Scientist: A lone tryptophan sits among the strands at this site on Pirin, and I have a 92-residue minibinder against it.

The target is: MKNRTVARILYADTVDMGGIPVRQPFPTQQVDRIDPFLLLHHHITQIPEGVGPHRTGVDPHPHRGFSPVTFVYRGGVHHRDSRGNNSTVYTGGTQWMNAGRGIMHSERPPHDILDHGGVQEIIQVWVNTPAAHKMDQPAYFPLHAENTPTANAEGVQVKIVAGEFQGVRGPIKTYTPLLALRLDLEAGASIAIPVPGEYNAFLYLLDGAVQVAGFGLVEGLHQVVFQNDGDGVTLTAKEQTRALLLAGKPLQEPVAANGPFVMNTETEVMQAMRDYRMGKMGILIED

The starting binder is: RSEEEVERAIRALERLAEEYERNGGSSSAYFFFNIAYFMFFFFFNFFSSDDDDDDDLADEFFDLFFALYDGYYKNGRFSDDLLDLFIDLLRR

Here is the predicted structure of the unmutated complex.
């Protein structure tokens, strides 16, 4: 295995997501996209006890043309959508929504956290959908922690959400080849992770610190963007570390984006906006 | 959302708009993404409701947003005048 070199380190600076501060290591002025990945948001918030169900989280909103994927690290996410899904995913789980031709959904803290207070920590990644499938029927896949295949190495736990690691395949079916691994490393632990040479790849550290082979020490709240000059990466944790490794075969297709819509042309984005106003993405009314 | 959260959000958009202008009105996907992202999710969090009185404000928001996007599509940049109007609307 030839270790990839590091192209860039990105600090997860805070931006405002329409009233909600989130950490966004990309996009930045230097890095627009890591095809097929469109953005990463890392959100940590304290939920006060007794907050009403519609006072926190993200109200009903549409998406078209990509997959918003939520990795739950602390607390949970309560998802409802215009296709009748109503699901809560807790710590260690992942929700994967293919928005396709259009869907309305809300994302809120689960009821037990609203009742008792607590921390919500999630990472949301937008994974682009290839042009041929951007108008497919939407789908929602809650992957609970207990149903996520796990590979254990000495001092390392790997949850396989999508793609294959050590002969174990993640349950999420993707339109194009992807690798999505959740990593928990104890201090001193080391792991080598194969990454197909044609995949664009990055590592995001939620906390801790790792030595990246051939580069150096990287601390939490940083994203490591790898060069496509090798077939894997090797990490050695200097302290207990939580990290997310994402890689995928580039789509190499035009991108036109406006807010919650990601298509291939500006005309398609305008149509998505019109379709939303006409109610063609469904209706979600929360009681 | 509290009045404090609304005001913090509006100031964040103002800072982003100022940064955009300092960078010469760059057509960078970063600025377009973050401004458009803010506008849509601010709309959904603060303007989208079941209240019938809010429907006229929602239509006004969407009409301004269409105008901003159409101008960006045609010119490769946001209109400064329309962005200012949008920020003024948020403060209502």
């Amino acid at each position: 295995m030839k270790n990839r070199t590091v192209a860039r380190i990105l600090y997860a600076d805070t931006v405002d997501m329409g009233g909600i501060p989130v950490r966004q290591p990309f996009p930045t002025q230097q890095v627009d996209r890591i095809d097929p990945f469109l953005l990463l948001h890392h959100h940590i918030t304290q939920i006060p006890e007794g907050v009403g169900p519609h006072r926190t989280g993200v109200d009903p909103h549409p998406h078209r043309g990509f997959s918003p994927v939520t990795f739950v690290y602390r607390g949970g996410v309560h998802h409802r959508d215009s296709r009748g899904n109503n699901s809560t995913v807790y710590t260690g789980g992942t929700q994967w929504m293919n928005a396709g031709r259009g869907i309305m959904h809300s994302e809120r803290p689960p009821h037990d956290i609203l009742d008792h207070g607590g921390v919500q920590e999630i990472i949301q990644v937008w994974v682009n959908t290839p042009a041929a499938h951007k108008m497919d029927q939407p789908a929602y896949f809650p992957l609970h922690a207990e149903n996520t295949p796990t590979a254990n190495a000495e001092g390392v736990q790997v949850k396989i959400v999508a793609g294959e690691f050590q002969g174990v395949r993640g349950p999420i079916k993707t339109y194009t080849p992807l690798l999505a691994l959740r990593l928990d490393l104890e201090a001193g632990a080391s792991i080598a992770i194969p990454v197909p040479g044609e995949y664009n790849a990055f590592l995001y550290l939620l906390d801790g610190a790792v030595q990246v082979a051939g580069f150096g020490l990287v601390e939490g709240l940083h994203q490591v963007v790898f060069q496509n000059d090798g077939d894997g990466v090797t990490l050695t944790a200097k302290e207990q570390t939580r990290a997310l490794l994402l890689a995928g075969k580039p789509l190499q297709e035009p991108v036109a984006a406006n807010g919650p819509f990601v298509m291939n042309t500006e005309t398609e984005v305008m149509q998505a906006m019109r379709d939303y106003r006409m109610g063609k993405m469904g209706i979600l009314i929360e009681d | 959302r509290s009045e404090e959260e609304v005001e913090r959000a509006i100031r964040a958009l103002e800072r982003l708009a100022e940064e955009y202008e300092r960078n010469g009105g760059s057509s960078s996907a970063y600025f377009f993404f973050n401004i458009a992202y803010f506008m849509f999710f601010f709309f959904f969090n603060f303007f989208s409701s079941d209240d019938d009185d809010d429907d006229d404000l929602a239509d006004e928001f969407f009409d301004l947003f269409f105008a901003l996007y159409d101008g960006y599509y045609k010119n490769g940049r946001f209109s400064d005048d329309l962005l200012d109007l949008f920020i003024d609307l948020l403060r209502r």

Colleague: None of these binders has been made or assayed; all structures and outcomes are computed. The binder's second helix lays aromatic side chains across the site, with Y37 against that tryptophan, target W126. Its third helix meets the target helix bearing M270, M273 and R277.

Scientist: After the binder swaps E19A/N23Y/N45E/F66W, is it predicted to bind more or less avidly?

Colleague: Less avidly, it seems, so the start remains the working design. Binder N45 originally hydrogen-bonds to the backbone of target D59, and binder F66 lies against target M270, M273 and R277. Binder E19 and N23 only graze target Q29. The mutant cannot be placed reliably, so no single swap can be blamed.

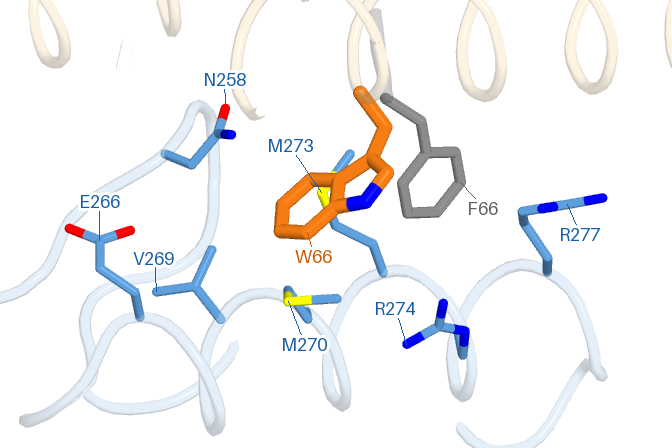
F66W near target M270, M273 and R277, with the old side chain gray, the new one orange and target residues blue. In every panel, a dashed line is a polar contact in that particular model; the discussion ignores those that don't recur across predictions.

Scientist: Is the F66E mutant predicted to be the better binder?

Colleague: Yes, predicted better, and it becomes the working design. The glutamate still rests against target M270 and M273 and now forms a salt bridge with R277. Its methylenes probably suit the methionines while its charge complements the arginine.

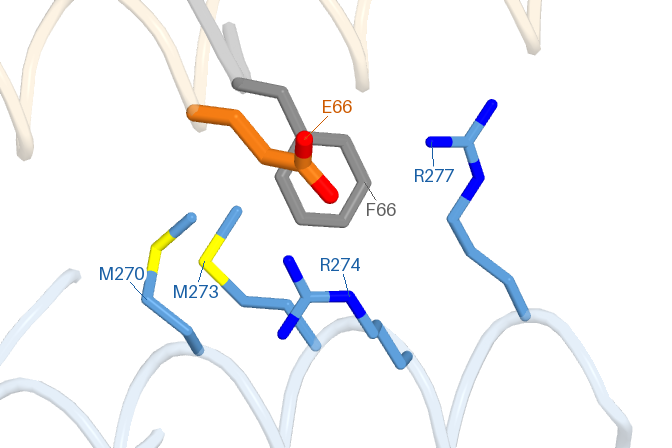
F66E with target M270, M273, R274 and R277.

Scientist: Is F33T/F38V/N45Q worth pursuing?

Colleague: Not for binding, which is predicted to be about unchanged, so the working design stays. On the binder's second helix, T33 keeps the phenylalanine's contacts with target P27 and L39, while position 38 shifts from target D16 and G18 to M17. Binder Q45 lacks the asparagine's hydrogen bond, and binder R1 loses its links to target R55 and D59. Gains and losses may cancel.

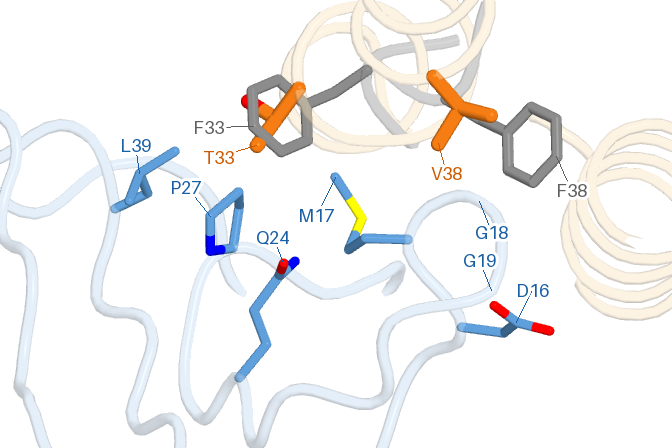
F33T/F38V with target D16, M17, G18, P27 and L39.

Scientist: Is F40L better, worse or the same as the working design?

Colleague: Far worse in the prediction, and it is dropped. Binder F40, midway along the second helix, covers target N258, G259 and P260. No dependable binding arrangement emerges with leucine. A flat ring fits well against glycine and proline, and I infer that a smaller, branched side chain cannot replace it.

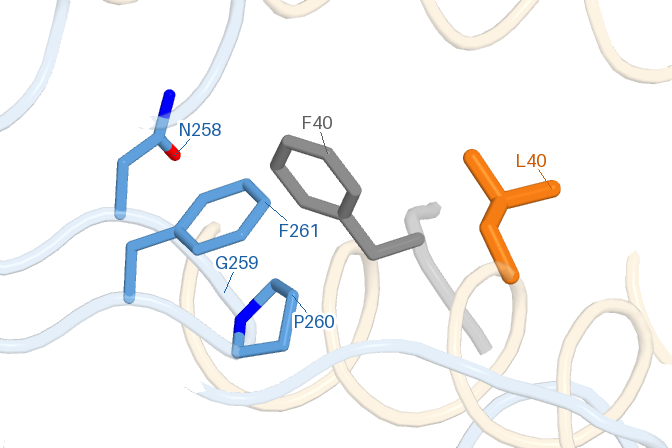
F40L, laid onto the earlier design's pose, with target N258, G259, P260 and F261.

Scientist: Is A12S/A36S/D70E expected to enhance or reduce affinity?

Colleague: It is expected to enhance it, and all three carry forward. Binder position 12 already touches target D16, and serine adds a hydrogen bond. Binder S36 bonds to the backbone of target G259, which alanine only skims. At binder position 70, a close approach to the like-charged target E266 disappears. Any of these might outweigh the backbone bond that binder N45 loses.

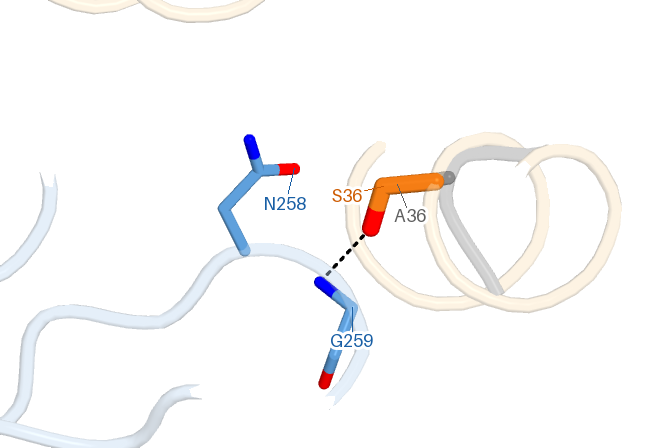
A36S with target N258 and G259.

Scientist: Does A9K/F41W strengthen the binder's hold?

Colleague: No, predicted binding gets much weaker, and neither is kept. Binder K9 gains a backbone bond to target G18. But where binder F41 nestles among target M17, V58 and H61, tryptophan finds no lasting contact. It may be too bulky, though the pair doesn't isolate it.

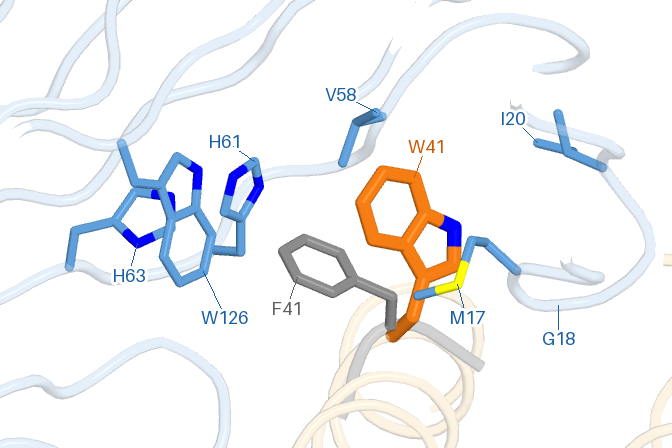
F41W with target M17, V58, H61 and W126.

Scientist: After E21R/F38V, is modelled binding more or less avid?

Colleague: More avid, it seems, and both join the working design. Binder position 21 makes no sustained contact either way. Valine again moves position 38 onto target M17, and binder S12 gains backbone bonds to target D16 and G18, although binder F41, F42 and F46 lose contacts. The smaller residue may let the first helix settle closer. Still, F38V also appears in the earlier neutral mutant, so its own share is uncertain.

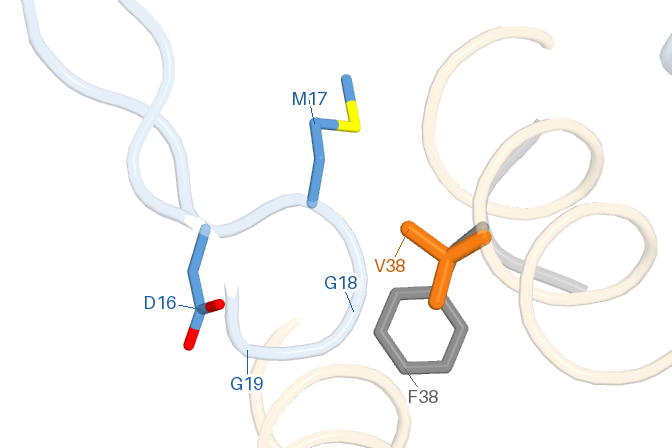
F38V with target D16, M17, G18 and G19.

Scientist: Is A29L/Y37L/E66A predicted to be the better binder?

Colleague: No, predicted far worse, so it is set aside. Binder L37 keeps target M17 and W126 but trades the tyrosine's contact with H41 for G259. Binder A66 gives up the salt bridge to target R277 and most of the methionine contact, while position 29 stays marginal. Losing the ring, the charge or both could explain it.

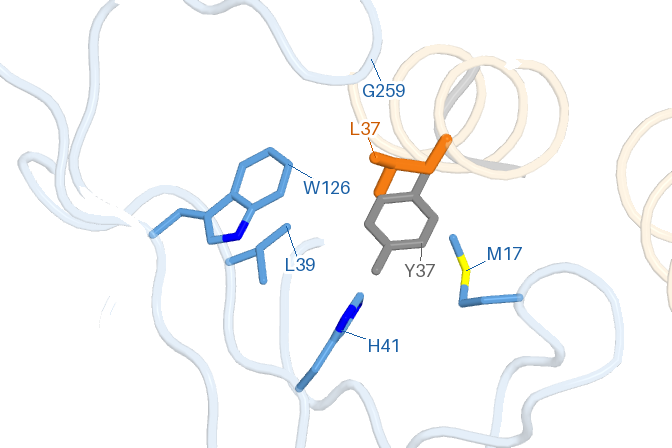
Y37L with target M17, H41, W126 and G259.

Scientist: Is F43Y/N45Q/F65V worth pursuing?

Colleague: Yes, it is predicted to bind better and becomes the working design. Binder Y43 settles against target Y276, which phenylalanine hardly reaches. Binder Q45 keeps the backbone bond to target D59, which N45 has by now regained, and adds G57, perhaps through its extra length. It misses those bonds in the earlier mutant, so context seems to matter. Binder position 65 stays peripheral, and no swap earns sole credit.

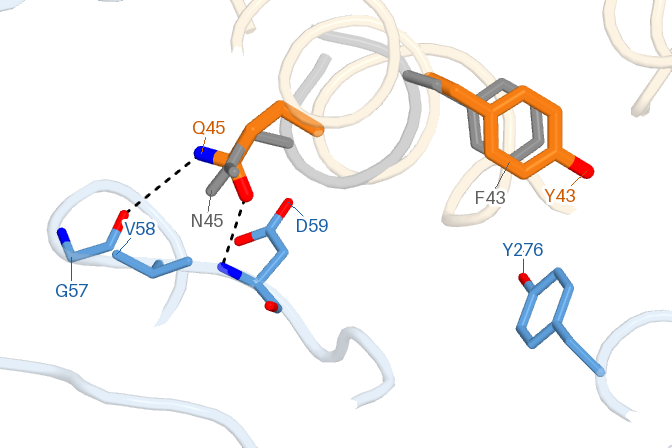
N45Q/F43Y with target G57, V58, D59 and Y276.

Scientist: How does F33L/F44Y/Y69F compare with the working design: better, worse or the same?

Colleague: Much worse in predicted binding, so none carries forward. These look conservative, yet each sheds contacts. Binder position 33 loses target W126, position 44 loses target P260 and Y276, and position 69 loses target E266 and V269. The added hydroxyl at 44 may not fit beside target H61 and P62, but the effects can't be separated.

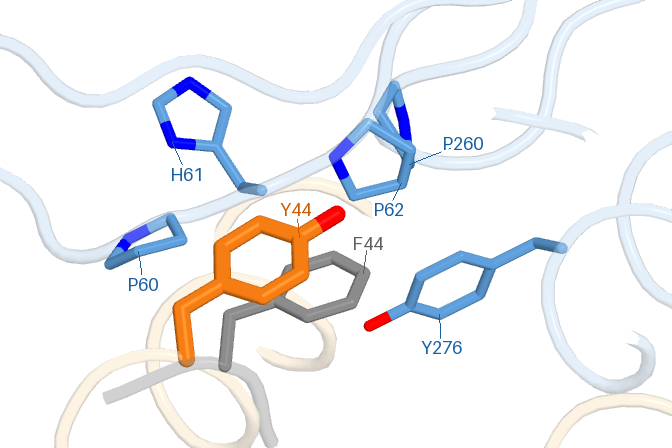
F44Y with target H61, P62, P260 and Y276.

Scientist: Should we expect F32H/D59E/V65I/Y73V to be affinity-enhancing or affinity-reducing?

Colleague: It is expected to be enhancing, and all four are kept. Binder E59 retains the aspartate's salt bridge with target R277 and adds a backbone hydrogen bond, while binder D63 regains a salt bridge to that arginine. Binder V73 touches target M270 as well as E266. Binder H32 has less contact with target N258 than phenylalanine does, and I65 stays peripheral. The acids gathering around the arginine plausibly help.

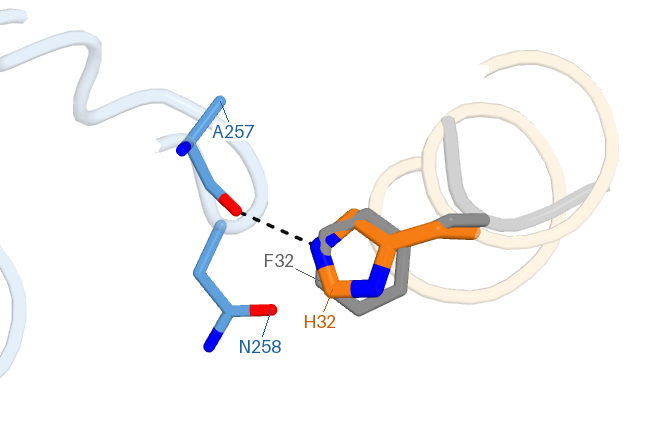
F32H with target A257 and N258.

Scientist: Does A29P/D52N/L90A strengthen the hold on the target?

Colleague: Yes, it strengthens predicted binding and becomes the working design. Binder P29 leans on target D32, which alanine only brushes, and proline is often tolerated near a helix's start. Binder positions 52, in a loop, and 90, in the fourth helix, have no persistent target contact before or after. Binder S12 and S36 even lose some contact, so the interface doesn't fully explain the gain.

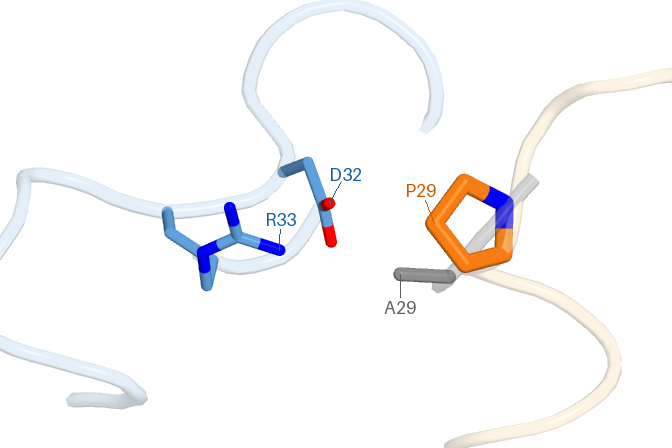
A29P with target D32 and R33.

Scientist: After L16I, does it bind more or less avidly?

Colleague: Apparently neither; computed binding looks about unchanged, and leucine stays. On the binder's first helix, leucine skims target D16, and isoleucine skims target D16 and M17. Such light contact probably cannot distinguish the isomers.

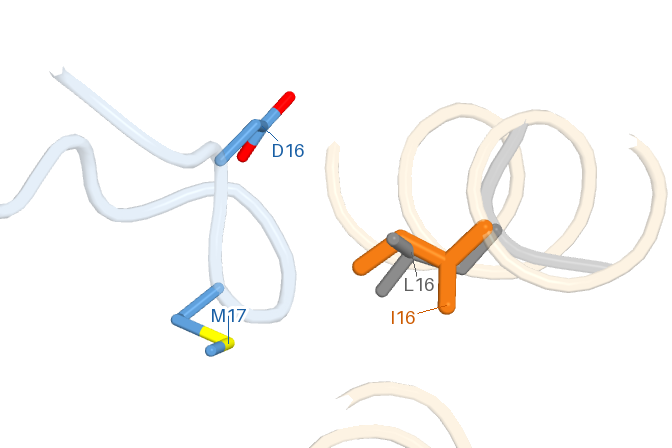
L16I with target D16 and M17.

Scientist: Is S12R/Q45I predicted to be the better binder?

Colleague: No, predicted worse, and the working design stands. Binder R12 keeps the serine's backbone bond to target D16 but loses the one to G18. The side chain of binder I45 cannot hydrogen-bond, so the links to target G57 and D59 go. Either loss could matter.

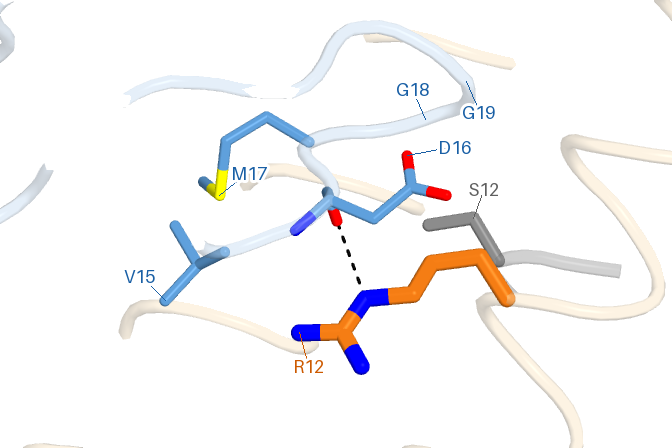
S12R with target D16, M17 and G18.

Scientist: Which design comes out best overall?

Colleague: The working design that took up A29P/D52N/L90A. It is predicted to bind far better than the start, with a confidently modelled interface.

Its sequence is: RSEEEVERAIRSLERLAEEYRRNGGSSSPYFHFNISYVMFFFYFQFFSSDDNDDDDLAEEFFDLIEALYEGYVKNGRFSDDLLDLFIDLARR

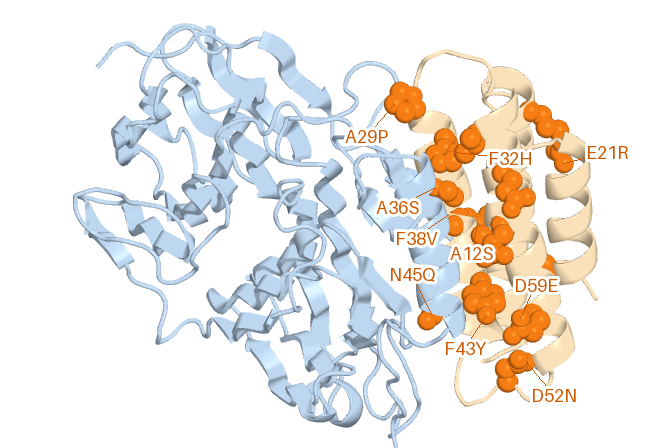
The final complex, with the target pale blue, the binder pale orange and side chains that differ from the start as orange spheres.

Scientist: So what does this target want from a binder?

Colleague: The predictions favor an aromatic face on the binder's second helix. The clearest case is F40, over target N258 through F261. Alongside it, binder Y37 meets target M17, H41 and W126, binder F41 ends up on target G18 and I20, and binder Y43 and F44 share target Y276.

Around that face, they favor neutral polar side chains that reach the target's backbone, as binder S12, S36 and Q45 do, and valine suffices at 38. On the third helix, they favor acids at 59, 63 and 66 around target R277, with binder F62 and Y69 covering that same target helix.

Avoid leucine at binder position 40. With less certainty, because those swaps come in groups, the predictions also disfavor leucine at 37, larger rings at 41 or 44, arginine at 12, glutamate or isoleucine at 45, and giving up the acid at 66.